Fitting a nanobody to a helical site on a DUF3958 protein

A tyrosine stands out among the charged side chains on one helix of our target, a DUF3958 domain-containing protein from Carnobacterium. The binder is a nanobody, and its three loops, CDR1, CDR2 and CDR3, all meet the target at or near that ring.

Target sequence, possibly one domain of the protein: MGQQSRIDELQEQLRNITEDRYQTETDLRKLEQNTNDVQSIFQRVQHLFNEMSETWRKGEMSGQIANLQQETLHQQKGYLHDSEQDYEELQKKKKTLRDKEDELYYQKLTLSRKEQTHGH

Starting nanobody: QVQLVETGGGLVQAGGSLRLSCAASGNTDSIFIMGWYRQAPGKQRELVAAITSSGSTDYADSVQGRFTISRDNAKNAVYLQMNSLTPEDTAVYFCNAKVPDEYIPGGLVDYWGQGTQVTVSS

This is the structural model for those sequences.
Amino acid sequence: MGQQSRIDELQEQLRNITEDRYQTETDLRKLEQNTNDVQSIFQRVQHLFNEMSETWRKGEMSGQIANLQQETLHQQKGYLHDSEQDYEELQKKKKTLRDKEDELYYQKLTLSRKEQTHGH
Amino acid sequence: QVQLVETGGGLVQAGGSLRLSCAASGNTDSIFIMGWYRQAPGKQRELVAAITSSGSTDYADSVQGRFTISRDNAKNAVYLQMNSLTPEDTAVYFCNAKVPDEYIPGGLVDYWGQGTQVTVSS
């Protein structure tokens, strides 16, 4: 297989890896947007529970409101933990793809320079 | 989207040394390769040295062992240390950055600085 065939293989690999990195970057943007949206919902729910707690400070409802508020805080904590893990995994994937792109671009640059030096 | 500014050119005697600097601004996170090219009067622009974001380097045969390229990712800057200069090194030196092509996956687009003159007197 000649040097031009090797350059063509590198270009195909670069195309595929670059497309995967672009998709990973899109996934990161979606995750960040979704995390912000969900956190906004939790903030509005927490505000609602605070208003309910003031309205029913005494009576049977005050205990039920406190229980629901605690469950909601627990769900928020679980969501944040999962979101942080997903973010870390996507960032690691992005870095791996970027490092592979750097390696392949370097190989392509080196092969192209050798071809020009031979004067072919 | 990427701007490159060279500094450090000038006049130096044969056997001397000079250090070129290039600062990148704009969308610098997307830069895969930075480097230096040179063009003497009446000649084609040629690669002098290149460096990847991971630190892998490539040098023209005519400068191997005399020139050293380095990169400071925190400052988005690249440097070319030129030692044992000869009159044949006289040229305009251009900073270069290679960024992924938005429309052709796996392709690169070149950005260039305005160039800085290096003159080596005998």

Every structure and binding effect described here is inferred by computation, and none has been observed in an experiment. Residues are numbered sequentially along each chain, without an antibody numbering scheme.

That tyrosine is the target's Y105. Its helix also presents R98, D102, Y106 and R113, while a second helical stretch supplies the target's Q11, T18, E19 and Y22. Each mutant carries one swap and is compared with the working design, the best so far, which at first is the starting nanobody.

What happens with S to R at position 56? This CDR2 serine rests against the target's Y106.

Result: The swap is predicted to be helpful and enters the working design. Arginine keeps the Y106 contact and forms a salt bridge with the target's E103, while the binder's T52, S53 and S54 gain hydrogen bonds to the target's D102. The long, positive side chain probably reaches an acid that serine cannot.

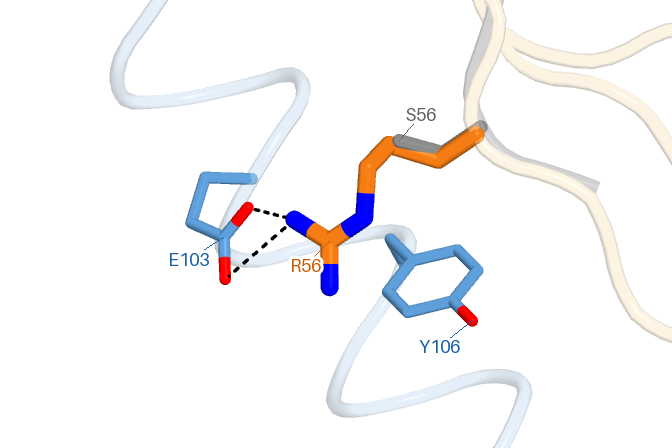
S to R at position 56, with the old side chain in gray, the new one in orange and the target's E103 and Y106 in blue. Only one of the repeated predictions is pictured each time, with dashes for its possible hydrogen bonds; the text goes by what most predictions agree on, which may be fewer bonds.

How about Y to F at position 59? This CDR2 tyrosine only grazes the target's R113.

Result: The predicted effect is neutral, so tyrosine stays. Phenylalanine is just as peripheral, which suggests that the hydroxyl does little for the interface.

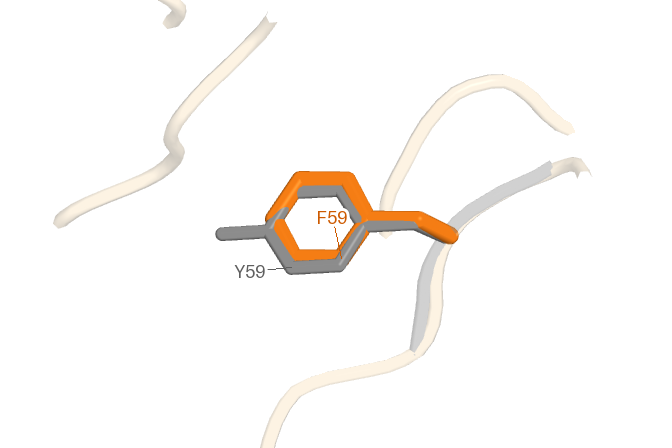
Y to F at position 59, with no target residue near enough to draw.

What does S to L at position 54 do? The serine, also in CDR2, hydrogen-bonds to the target's D102.

Result: Leucine is predicted to be beneficial and is carried forward with R56. It lies against the target's D99 and D102, and its backbone hydrogen-bonds to D102. Even acidic residues have carbon atoms to pack against, and leucine may cover these while the backbone supplies the polar contact.

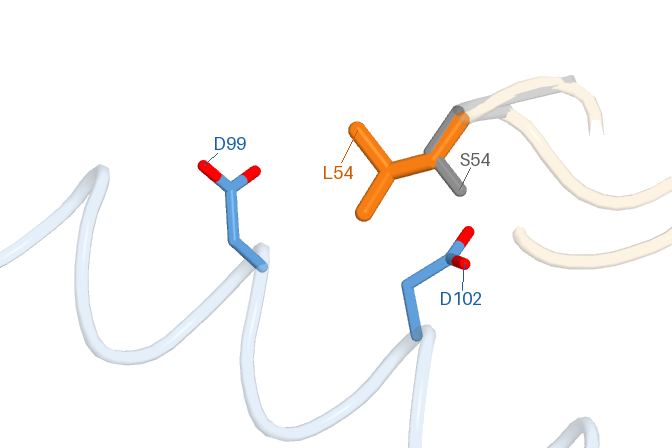
S to L at position 54, beside the target's D99 and D102.

With L54 in place, what comes of Y to F at position 59? The tyrosine still sits at the fringe of the target's R113.

Result: The swap is again predicted to be harmless, but offers no gain and is not kept. The ring remains at the edge of the interface.

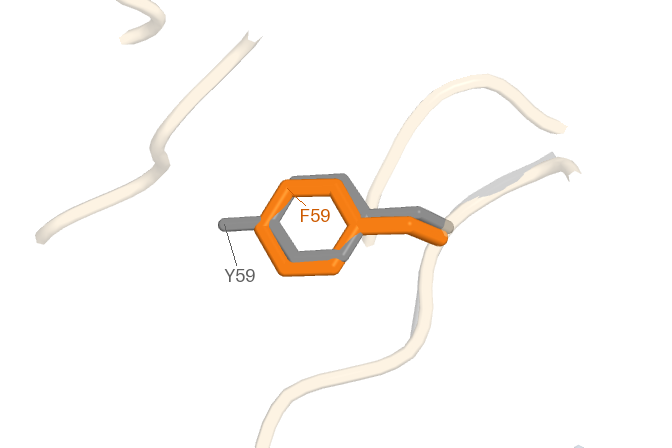
Y to F at position 59, with no target residue within drawing range.

Now consider CDR3: what about K to T at position 98? The lysine makes only glancing contact with the target's L109.

Result: This mutant is predicted to be severely deleterious and is set aside. No reliable bound arrangement emerges. So faint a contact does not explain the loss, though lysine might help shape the loop.

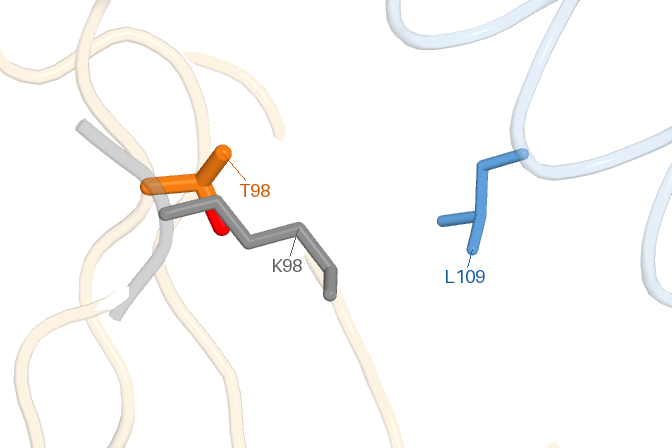
K to T at position 98, near the target's L109.

What follows from L to M at position 108? This CDR3 leucine leans on the target's Y105.

Result: The prediction is that methionine is harmful, and leucine stays. Methionine still meets Y105, and the backbone of the binder's D101 even gains a hydrogen bond to the target's Y22. The contacts leave the decline unexplained, but a branched, less flexible side chain may fit the ring better.

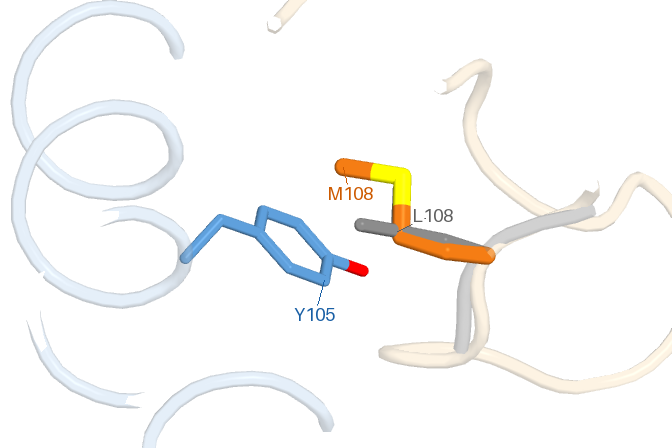
L to M at position 108, beside the target's Y105.

How does I to V at position 33 fare? In the working design, this CDR1 isoleucine nestles against the target's Y105 and L109.

Result: The swap is predicted to be very harmful and is dropped. Valine has no consistent contact with the target, and the binder's F32 loses its packing against the target's D102. One carbon shorter, valine probably fails to fill the hydrophobic space.

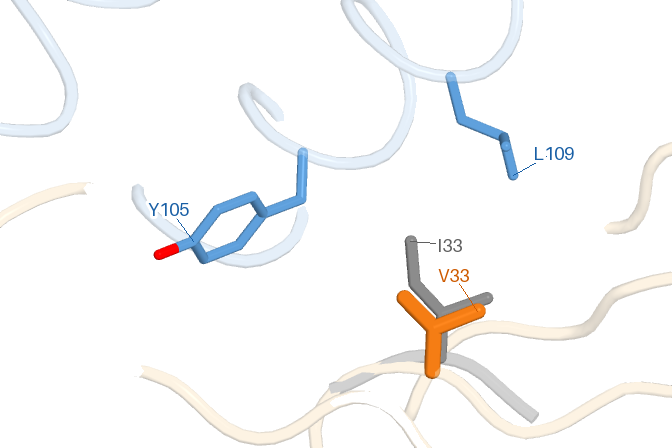
I to V at position 33, with the target's Y105 and L109.

What if we make Y to L at position 59? The tyrosine, as before, just brushes the target's R113.

Result: The change is predicted to be neutral, leaving the working design as it is. Leucine also skims R113, so even the aromatic ring appears dispensable.

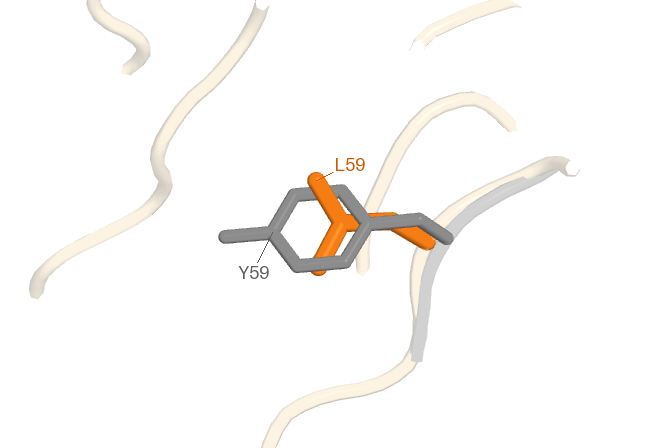
Y to L at position 59, with no target residue close enough to show.

And S to T at position 53? This CDR2 serine hydrogen-bonds to the target's D102 through both its backbone and its side chain.

Result: Threonine is predicted to be harmless, without being an improvement, so serine remains. The same hydrogen bonds form, presumably because the hydroxyl is preserved and the extra methyl finds room.

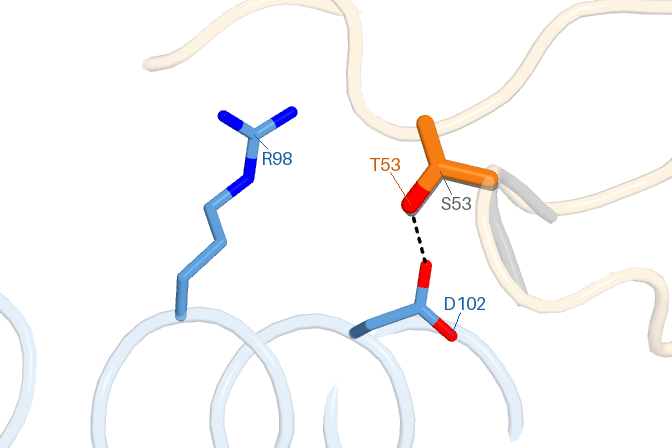
S to T at position 53, near the target's R98 and D102.

What do we get from R to S at position 56? The arginine pairs with the target's E103 and lies along its Y106.

Result: Going back to serine is predicted to be deleterious, and arginine is retained. The Y106 contact survives but the salt bridge goes, supporting the idea that the charge pair matters.

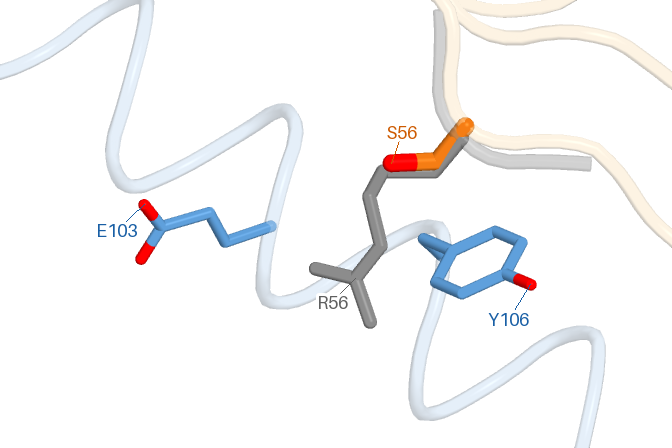
R to S at position 56, with the target's E103 and Y106.

What should we expect of F to I at position 32? This CDR1 ring spreads across the target's R98, E101, D102 and Y105.

Result: The mutant is rejected, as the swap is predicted to be harmful. Isoleucine reaches only Y105, and the binder's D29 and I31 lose their backbone hydrogen bonds to R98. The binder's R56 also shifts its salt bridge from the target's E103 to D102. The broad ring seems to seat CDR1 in a way that isoleucine cannot.

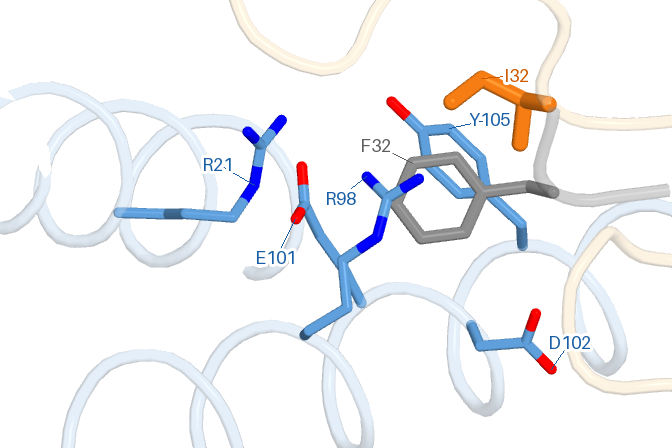
F to I at position 32, among the target's R21, R98, E101, D102 and Y105.

What about L to P at position 108? The leucine, we recall, packs against the target's Y105.

Result: Proline is predicted to be strongly deleterious and is discarded. The complex cannot be modelled with confidence. Proline has less reach, restricts the backbone and lacks an amide hydrogen, any of which could disturb CDR3.

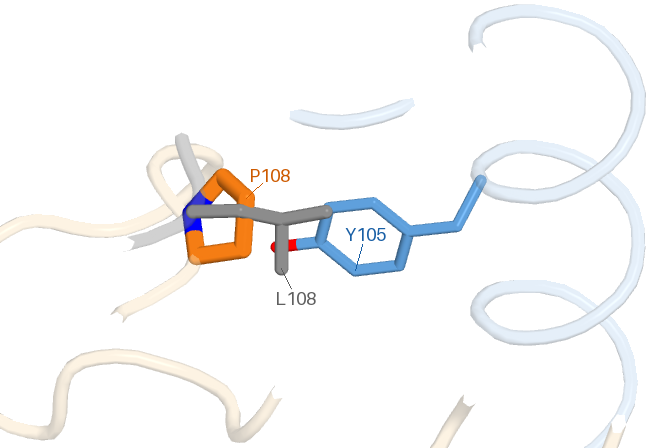
L to P at position 108, next to the target's Y105.

What is the effect of P to I at position 100? This CDR3 proline hardly meets the target's R21 and Y22.

Result: A harmful effect is predicted, so the swap is not adopted. Isoleucine gets no better grip on either residue. The binder's D29 loses its backbone hydrogen bond to the target's R98, and the binder's R56 gains a salt bridge to the target's D102 and packing on E103. Perhaps the swap unsettles the fit while adding nothing locally.

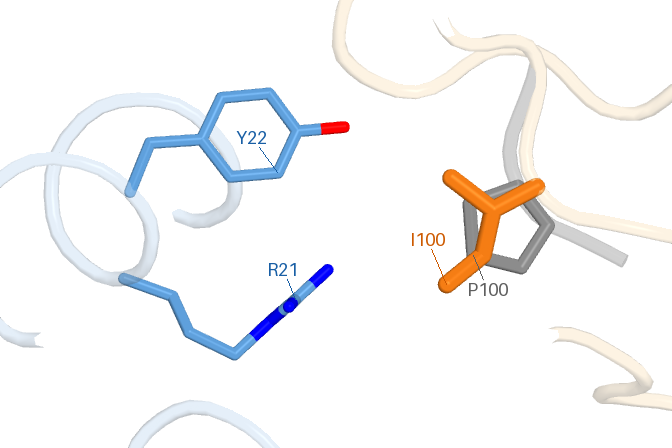
P to I at position 100, near the target's R21 and Y22.

And what of P to E at position 100? We start from the same proline, just short of the target's R21 and Y22.

Result: Glutamate is predicted to be beneficial and joins the working design. It forms a salt bridge with R21 and both hydrogen-bonds to and packs against Y22, which the binder's P105 now touches too. These gains apparently outweigh the like charge of the target's nearby E101. Taken with the isoleucine mutant, this suggests that leaving proline pays when the replacement can engage these polar neighbours.

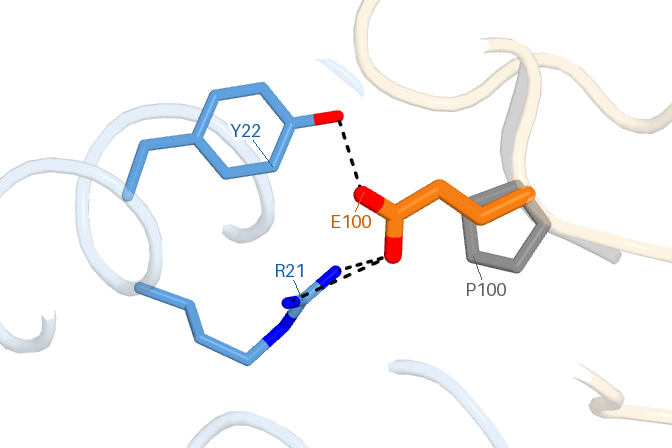
P to E at position 100, with the target's R21 and Y22.

What happens with T to P at position 52? This CDR2 threonine sits against the target's D102 and Y106.

Result: The swap is predicted to be deleterious, and threonine stays. Proline keeps the Y106 contact but loses D102, possibly because its rigid ring reshapes the loop.

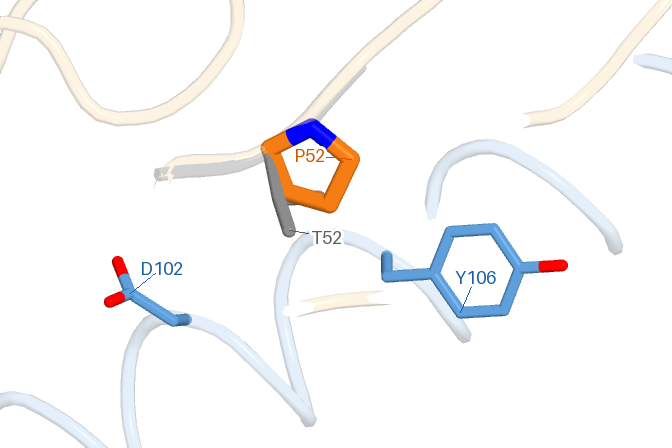
T to P at position 52, beside the target's D102 and Y106.

The best design overall combines S to R at position 56, S to L at position 54 and P to E at position 100. It is predicted to bind far better than the starting nanobody, though confidence in its modelled interface is only moderate.

Final nanobody: QVQLVETGGGLVQAGGSLRLSCAASGNTDSIFIMGWYRQAPGKQRELVAAITSLGRTDYADSVQGRFTISRDNAKNAVYLQMNSLTPEDTAVYFCNAKVEDEYIPGGLVDYWGQGTQVTVSS

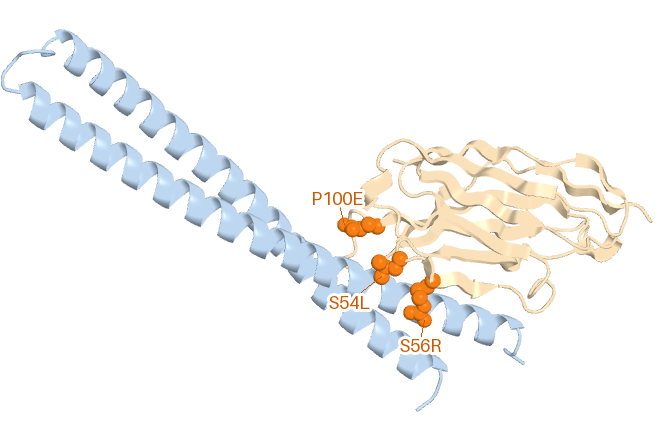
The final complex, with the target in pale blue, the binder in pale orange and the side chains that differ from the start as orange spheres.

So what does this target want? Around its Y105, the predictions favor closely fitted hydrophobic side chains on the binder: an aromatic ring at 32, isoleucine at 33 and leucine at 108. Along the target's D99, D102, E103 and Y106, they favor threonine at binder position 52, a small hydroxyl-bearing residue at 53, leucine at 54 and a long positive side chain at 56. Facing the target's R21 and Y22, they favor glutamate at binder position 100.

The predictions also favor keeping the binder's K98, despite its slight contact, while position 59 accepts tyrosine, phenylalanine or leucine. They argue against shrinking binder residues 32, 33 or 56, and against methionine at 108, isoleucine at 100, threonine at 98 and proline at 52 or 108.